# Design review: a minibinder for an Lrp/AsnC family regulator

The target was an Lrp/AsnC family transcriptional regulator from Saccharopolyspora.

Target sequence: MAAQVELDVVDMRLLRALQEDARMTNRELAARAGIATSTCSDRLARLRDAGVMCGSAVRIEPSAVGRPLEAMLAVRVHPHRRPLVDPFVQHVLAQPETRHLYHLTGPDDFLIHVTVVDAGDLQRLVLDELTARDEVVMVHTHLIFHQWRGGPLMPPGAEG

Starting binder: SKLAELMKYQYNDPSVKPIATFDFEKDQLETFMQLAELLVELAKKDPKMKLAIYQTKNGNYEIKVFRVN

Co-folded model of the target and the binder:
Amino acid sequence: MAAQVELDVVDMRLLRALQEDARMTNRELAARAGIATSTCSDRLARLRDAGVMCGSAVRIEPSAVGRPLEAMLAVRVHPHRRPLVDPFVQHVLAQPETRHLYHLTGPDDFLIHVTVVDAGDLQRLVLDELTARDEVVMVHTHLIFHQWRGGPLMPPGAEG
Amino acid sequence: SKLAELMKYQYNDPSVKPIATFDFEKDQLETFMQLAELLVELAKKDPKMKLAIYQTKNGNYEIKVFRVN
């Protein structure tokens, strides 16, 4: 939907700059993009109204808040029991360990990125909060060794 | 050894599928041992809970949890 308007060079500069530092002021952004502050404000409002910019939030290092163990949980549920999907999703999102939840095609229905305190916390989460549920058929737990963040999200051809 | 003791848990009934698996790379031995010990203690208290604890061909570790009736 947002792609119908097409992002121009100014929009792309603003989006890149904000993905590098979301705390930049309008004045700093305008200077970076080579435009007047009022034009920058209008552009940002338009990007936000079009749904291109969905919000911002601080990133927290899990080990710094006592959750150093990270895992990806692949969960299979009974697919023909669709009314149970919404309560399952709500339950998973209510767990403080949940970082991201993805509903997928393929052999597993969900992937859950979790951060936990230790092995005991992982066991509790998997067994008590997931496999104990009637709709959960199987949970495969993969410990995360490393993770890397990709660069800014840009339109095709503007990655440079 | 403690590792050898944990590896004695070898539930194997082809008609029963696991309800959970935990996969570890070979350099995650400490985390694997901690979890395996906790699961063994749970299985001792719950006769419906069975475990298979083993090292894969690549040298990695896996724990499978089964619930049997």
């Amino acid at each position: 939907m947002a792609a119908q308007v097409e992002l121009d060079v100014v929009d792309m500069r603003l989006l890149r700059a904000l993905q590098e530092d979301a705390r930049m002021t309008n004045r700093e952004l305008a200077a970076r993009a080579g435009i007047a502050t009022s034009t920058c404000s209008d552009r940002l409002a338009r990007l936000r109204d079009a749904g291109v910019m969905c919000g911002s939030a601080v990133r927290i290092e899990p080990s710094a808040v006592g959750r150093p163990l990270e895992a990806m949980l692949a969960v299979r549920v009974h697919p023909h029991r669709r009314p149970l999907v919404d309560p399952f999703v709500q339950h998973v999102l209510a767990q403080p360990e949940t970082r991201h939840l993805y509903h997928l095609t393929g052999p597993d229905d969900f992937l859950i990125h979790v951060t936990v305190v230790d092995a005991g916390d992982l066991q509790r989460l998997v067994l008590d909060e997931l496999t104990a549920r009637d709709e959960v058929v199987m949970v495969h737990t993969h410990l995360i060794f490393h993770q890397w963040r990709g660069g800014p999200l840009m339109p095709p051809g503007a990655e440079g | 050894s403690k590792l050898a003791e944990l590896m004695k848990y070898q539930y194997n009934d082809p008609s029963v599928k696991p309800i959970a698996t935990f996969d570890f790379e070979k350099d995650q031995l400490e985390t694997f041992m901690q979890l395996a010990e906790l699961l063994v203690e749970l299985a001792k208290k719950d006769p419906k809970m069975k475990l298979a604890i083993y090292q894969t061909k690549n040298g990695n570790y896996e724990i499978k949890v089964f619930r049997v009736n």

Nothing here was measured; every structure and outcome is a computed prediction.

## The paired strands and the neighbouring helix

Step 1. With T21I, the binder was predicted to far outperform the starting design. Position 21, in the binder's first strand, kept its backbone hydrogen bonds to target V139 and T141 and its contact with H140, while isoleucine also reached target M138. A larger nonpolar side chain that still favours a strand probably suited this surface. Binder D23 gained a hydrogen bond to target H140, although binder P18 and Q28 eased away from target M138 and F145, respectively. T21I entered the baseline.

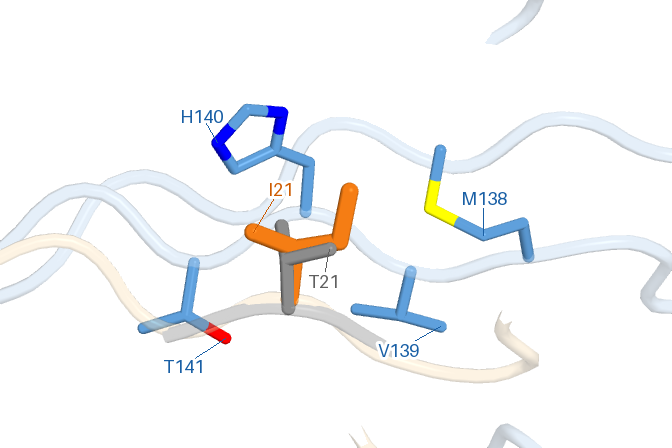
T21I with target M138, V139, H140 and T141; close-ups show the old side chain in gray, the new one in orange and target residues in blue. Only one of the repeated predictions is pictured each time, with dashes for its possible hydrogen bonds; only those that persist from model to model count as bonds in the text.

Step 2. Carrying D23W/L35Y, the binder was greatly impaired in predicted binding, and the baseline stayed. Binder D23 had hydrogen-bonded to target H140, and L35, in the binder's second helix, had rested against target A119 and Q123. The variant could not be placed reliably, so crowding by either aromatic ring remained a guess.

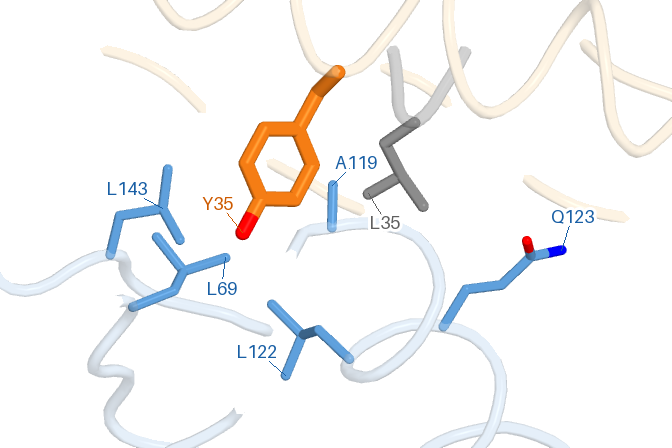
L35Y with target L69, A119, L122, Q123 and L143.

Step 3. I19F/L35V sharply weakened the modelled interaction and was dropped. Binder I19 had paired its backbone with target V139. Valine at 35 may have been too short to reach target A119 and Q123, but no dependable complex emerged to check this.

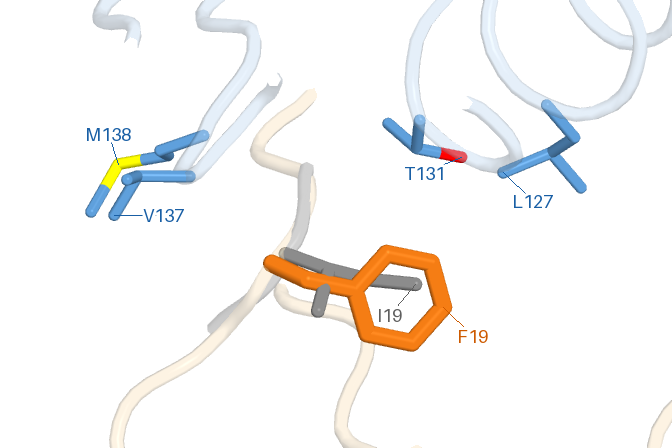
I19F with target L127, T131, V137 and M138.

Step 4. The predicted affinity of the P18I variant came out behind the baseline. Proline, in the loop before the binder's first strand, had only grazed target V137 and M138, whereas isoleucine settled against M138. The closer contact did not explain the loss, and proline was retained.

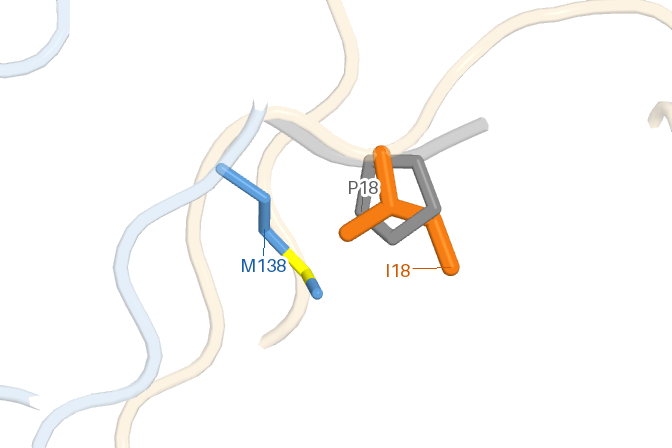
P18I beside target M138.

Step 5. A20Y/D23T, both in the binder's first strand, greatly weakened computed binding and was set aside. A20 had sat just within reach of target V126, L127, T131, M138 and V139, perhaps leaving no room for tyrosine. Threonine may also have disturbed the bond to target H140. The variant's placement was too uncertain to support either explanation.

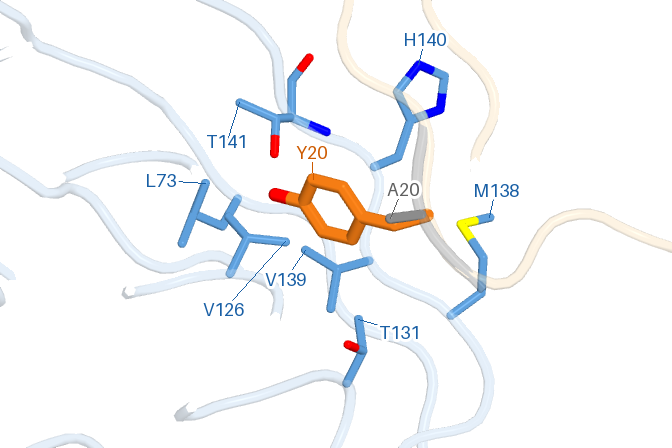
A20Y, overlaid on the earlier design's pose, with target L73, V126, T131 and M138 through T141.

## The loop after the strand and the helix face

Step 6. With Q28I/L35I, the variant left the baseline as much the better predicted binder. In the binder's loop, I28 kept the contact with target L143 and added F145. On its helix, I35 held target A119 but lost Q123, which binder L39 picked up, and binder T31 lost target L69. A β-branched residue may have seated the helix poorly, though neither change was tested alone.

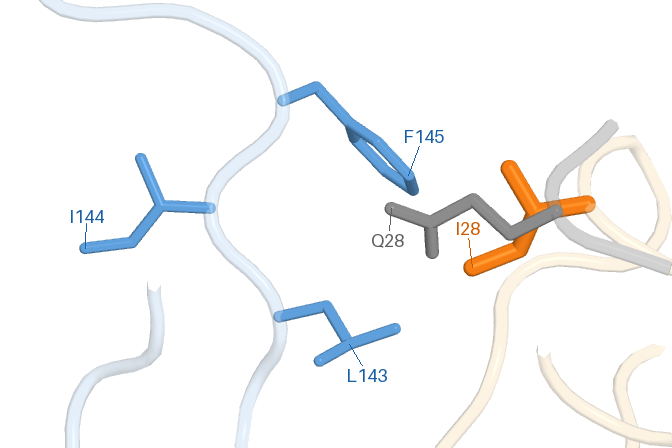
Q28I with target L143, I144 and F145.

Step 7. Carrying F24A/Q28Y, the binder was expected to bind less well than the baseline, which stood. Both original residues had leaned on target L143. Alanine, at the strand's end, hardly reached it, and tyrosine lay against target F145 instead. Uncovering this leucine plausibly cost more than was gained, even with binder L39 meeting target Q123.

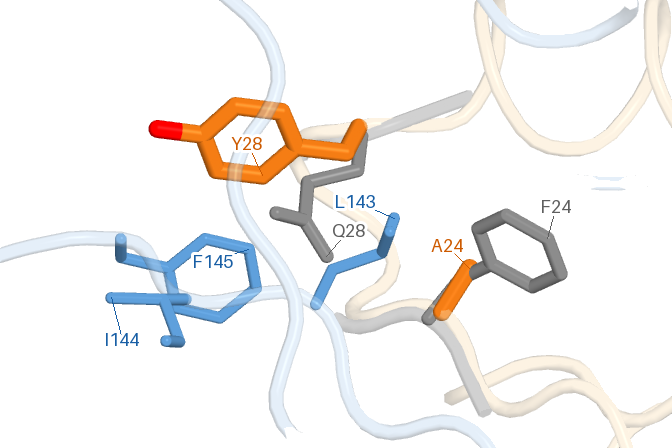
F24A/Q28Y with target L143, I144 and F145.

Step 8. A20E/L39F severely weakened the predicted interaction and was not kept. Binder L39, on the helix, had only brushed target Q123 and L127. No trustworthy arrangement was found for the variant. Burying a charge in the largely nonpolar surroundings of binder A20 was a plausible cause, but the phenylalanine could also have contributed.

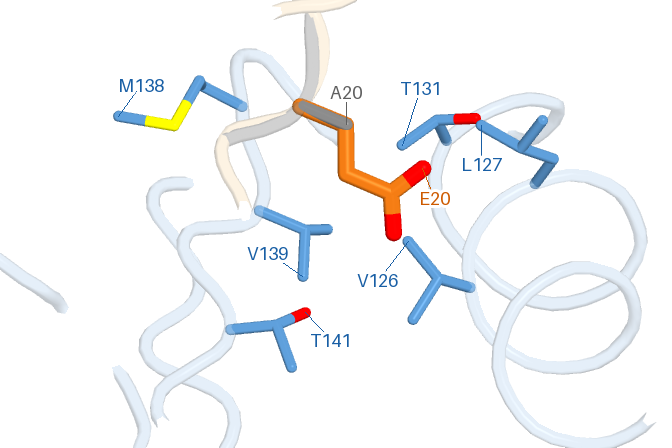
A20E, overlaid on the earlier design's pose, with target V126, L127, T131, M138, V139 and T141.

## The ends of the strand and the adjoining helix

Step 9. The computed affinity of the I19F/D27E variant fell below the baseline. F19 kept the backbone bond to target V139 and added contact with T131. In the binder's loop, E27 reached target F145, where aspartate had had no lasting partner. Binder D23 also gained a backbone bond to target L143. These additions did not account for the decline, and the pair was dropped.

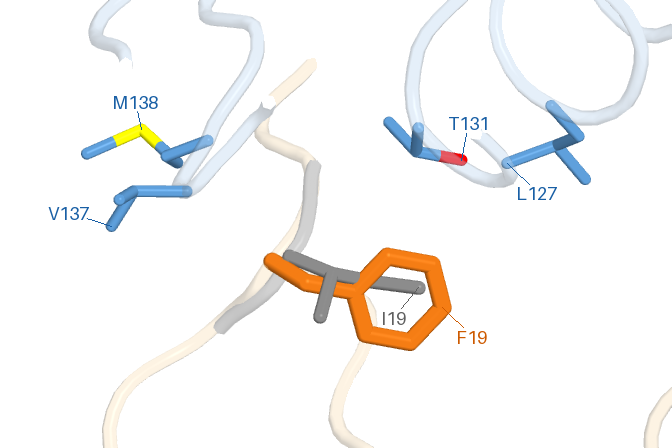
I19F beside target L127, T131, V137 and M138.

Step 10. D23F/L38H weakened predicted binding and was not carried forward. F23 lay against target H140 and H142 and kept the backbone bond to T141, but lost the hydrogen bond to H140. On the binder's helix, H38 touched target G120 as well as A119. Either the missing bond or a more polar residue against A119 could have been responsible.

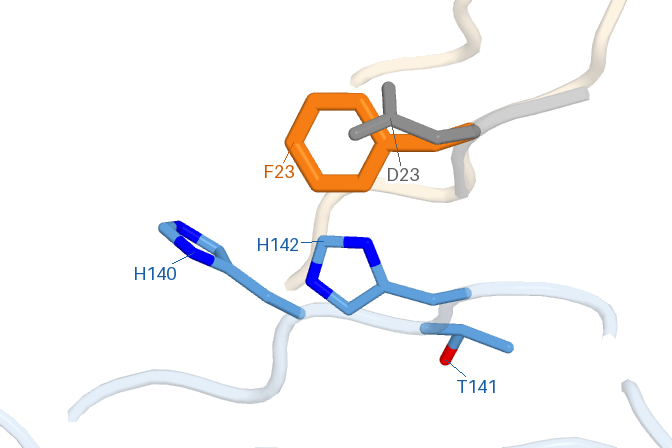
D23F with target H140, T141 and H142.

Step 11. With I19F/L42R, the binder was predicted to outperform the baseline. F19 again met target T131, and binder D23 again bonded to the backbone of target L143, while binder T31 lost contact with that leucine. On the binder's helix, L42 had touched target Q123; arginine instead lay along L127 and formed a salt bridge with D128. Since I19F had also appeared in losing pairs, the charge pairing was an attractive explanation, although L42R was never isolated. Both changes joined the baseline.

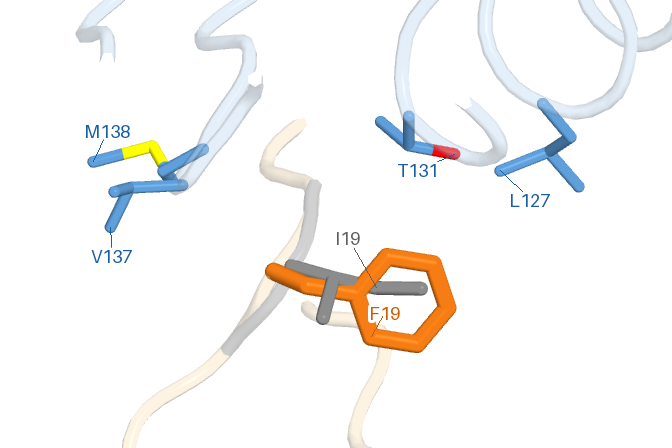
I19F near target L127, T131, V137 and M138.

## Around target I144 and F145

Step 12. Carrying E25F/E62R, the binder improved in modelled binding, and both changes were kept. Loop residue 25 still contacted target F145, now with an aromatic ring that probably suited it better than a carboxylate. R62, in the binder's third strand, just skimmed target H140, where glutamate had made no consistent contact. Binder D27 also gained contact with target F145, and binder Q28 hydrogen-bonded to the backbone of target I144. The gain could not be divided between the changes.

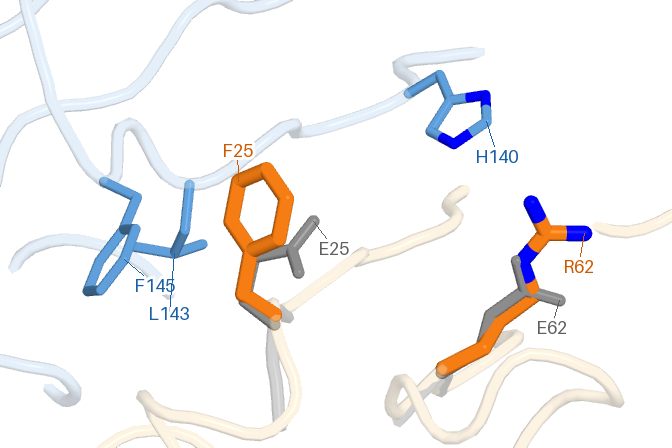
E25F/E62R with target H140, L143 and F145.

Step 13. Q28L weakened the predicted interaction, so glutamine stayed. Leucine touched target L143 but gave up F145 and the hydrogen bond to the I144 backbone, which its side chain could not form. Binder L35 and L39 also lost target A119 and Q123, respectively, though binder R42 gained a bond to Q123. The glutamine amide appeared more useful here than a hydrophobic contact.

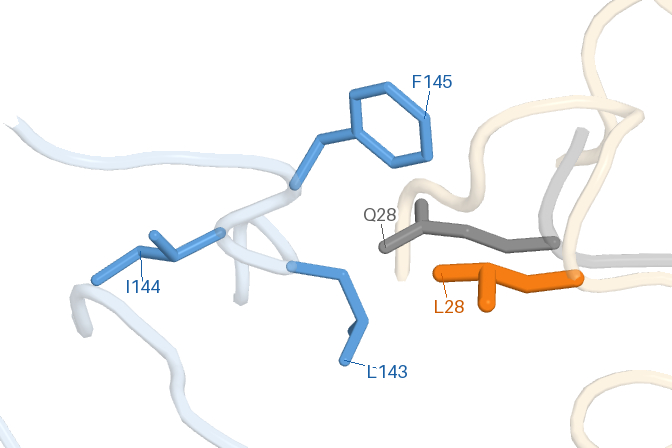
Q28L with target L143, I144 and F145.

## The target helix and the strand beside it

Step 14. The predicted affinity of the P18F/F22M variant came out far behind the baseline, which was retained. F18 made firmer contact with target M138. In the binder's strand, F22 had nestled against target L122, V126 and T141; methionine lost L122, and binder Q28 lost its bond to target I144. Poorer filling of this hydrophobic site may have mattered, as may removing the proline, which had been unfavourable in step 4.

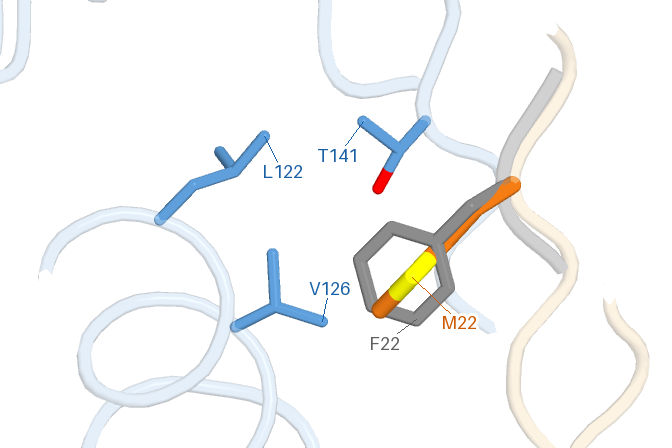
F22M with target L122, V126 and T141.

Step 15. L39T, on the binder's helix, left computed binding about where it was, and the baseline kept leucine. Threonine replaced a packing contact with target Q123 by a hydrogen bond. Binder R42 and the L38 backbone also bonded to that glutamine, while binder F22 lost target L122. The polar gains may simply have offset the lost packing.

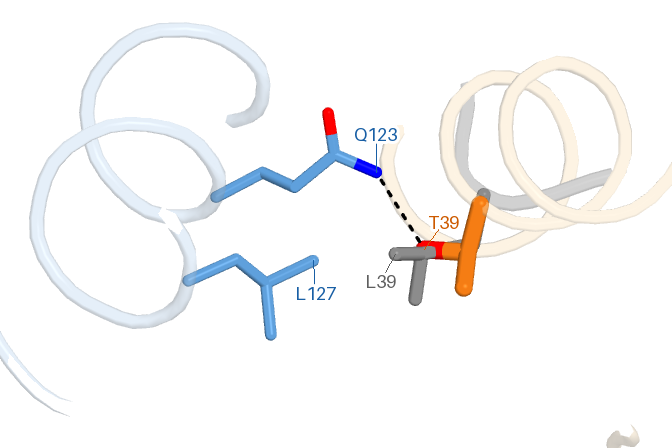
L39T with target Q123 and L127.

Step 16. Against D23N/T31V, the baseline remained the better predicted binder. N23 kept the hydrogen bonds to target H140, T141 and L143 but no longer sat closely against H140. On the binder's helix, V31 retained target L69 and added A119. Losing the charge beside the histidine might have mattered, but the contacts offered no clear explanation.

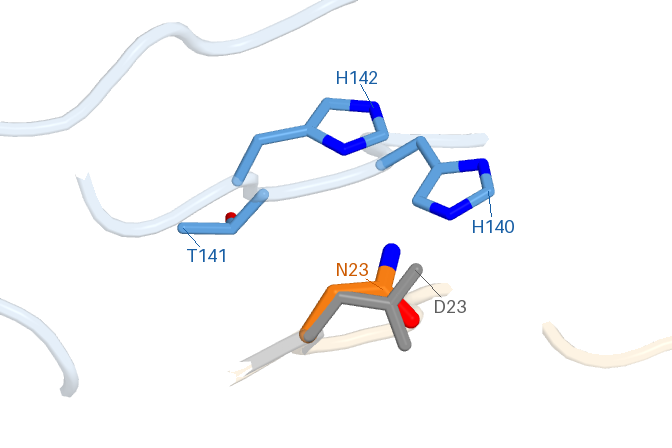
D23N with target H140, T141 and H142.

## The interface as a whole

The best design carried I19F/T21I/E25F/L42R/E62R. It was predicted to bind far better than the start, with a confidently modelled interface.

Final binder: SKLAELMKYQYNDPSVKPFAIFDFFKDQLETFMQLAELLVERAKKDPKMKLAIYQTKNGNYRIKVFRVN

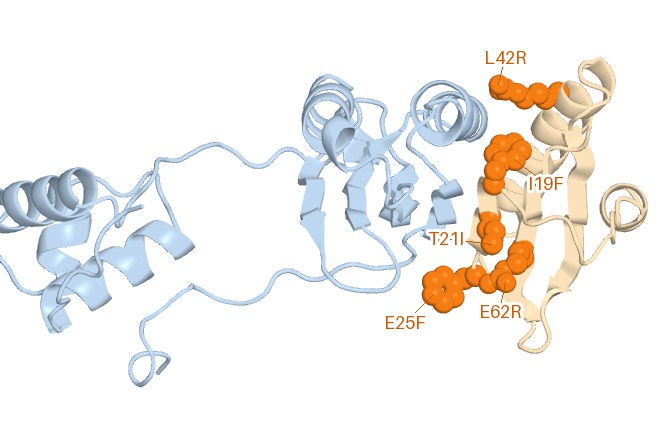
The final complex, with the target in pale blue, the binder in pale orange and side chains that differ from the start as orange spheres.

The predictions favoured a binder strand whose residues 19, 21 and 23 paired with the backbone of target V139, T141 and L143. Isoleucine at 21, over target M138 and H140, was the only gain traced to a single change. The preferred strand also had F22 against target L122 and V126, D23 bonded to target H140, and F24 on target L143. In the binder's loop, the best combination put an aromatic residue at 25 beside target F145 and glutamine at 28 bonded to the target I144 backbone. On its helix, leucines at 35 and 38 covered target A119, and arginine at 42 paired with target D128. Binder position 39 accepted leucine or threonine.

The predictions argued against the binder changes P18I and Q28L. On the weaker evidence of paired changes, they also disfavoured bulk or charge at 20, replacing D23 or L35, and removing the rings at 22 or 24. Additional contacts alone were a poor guide to predicted affinity.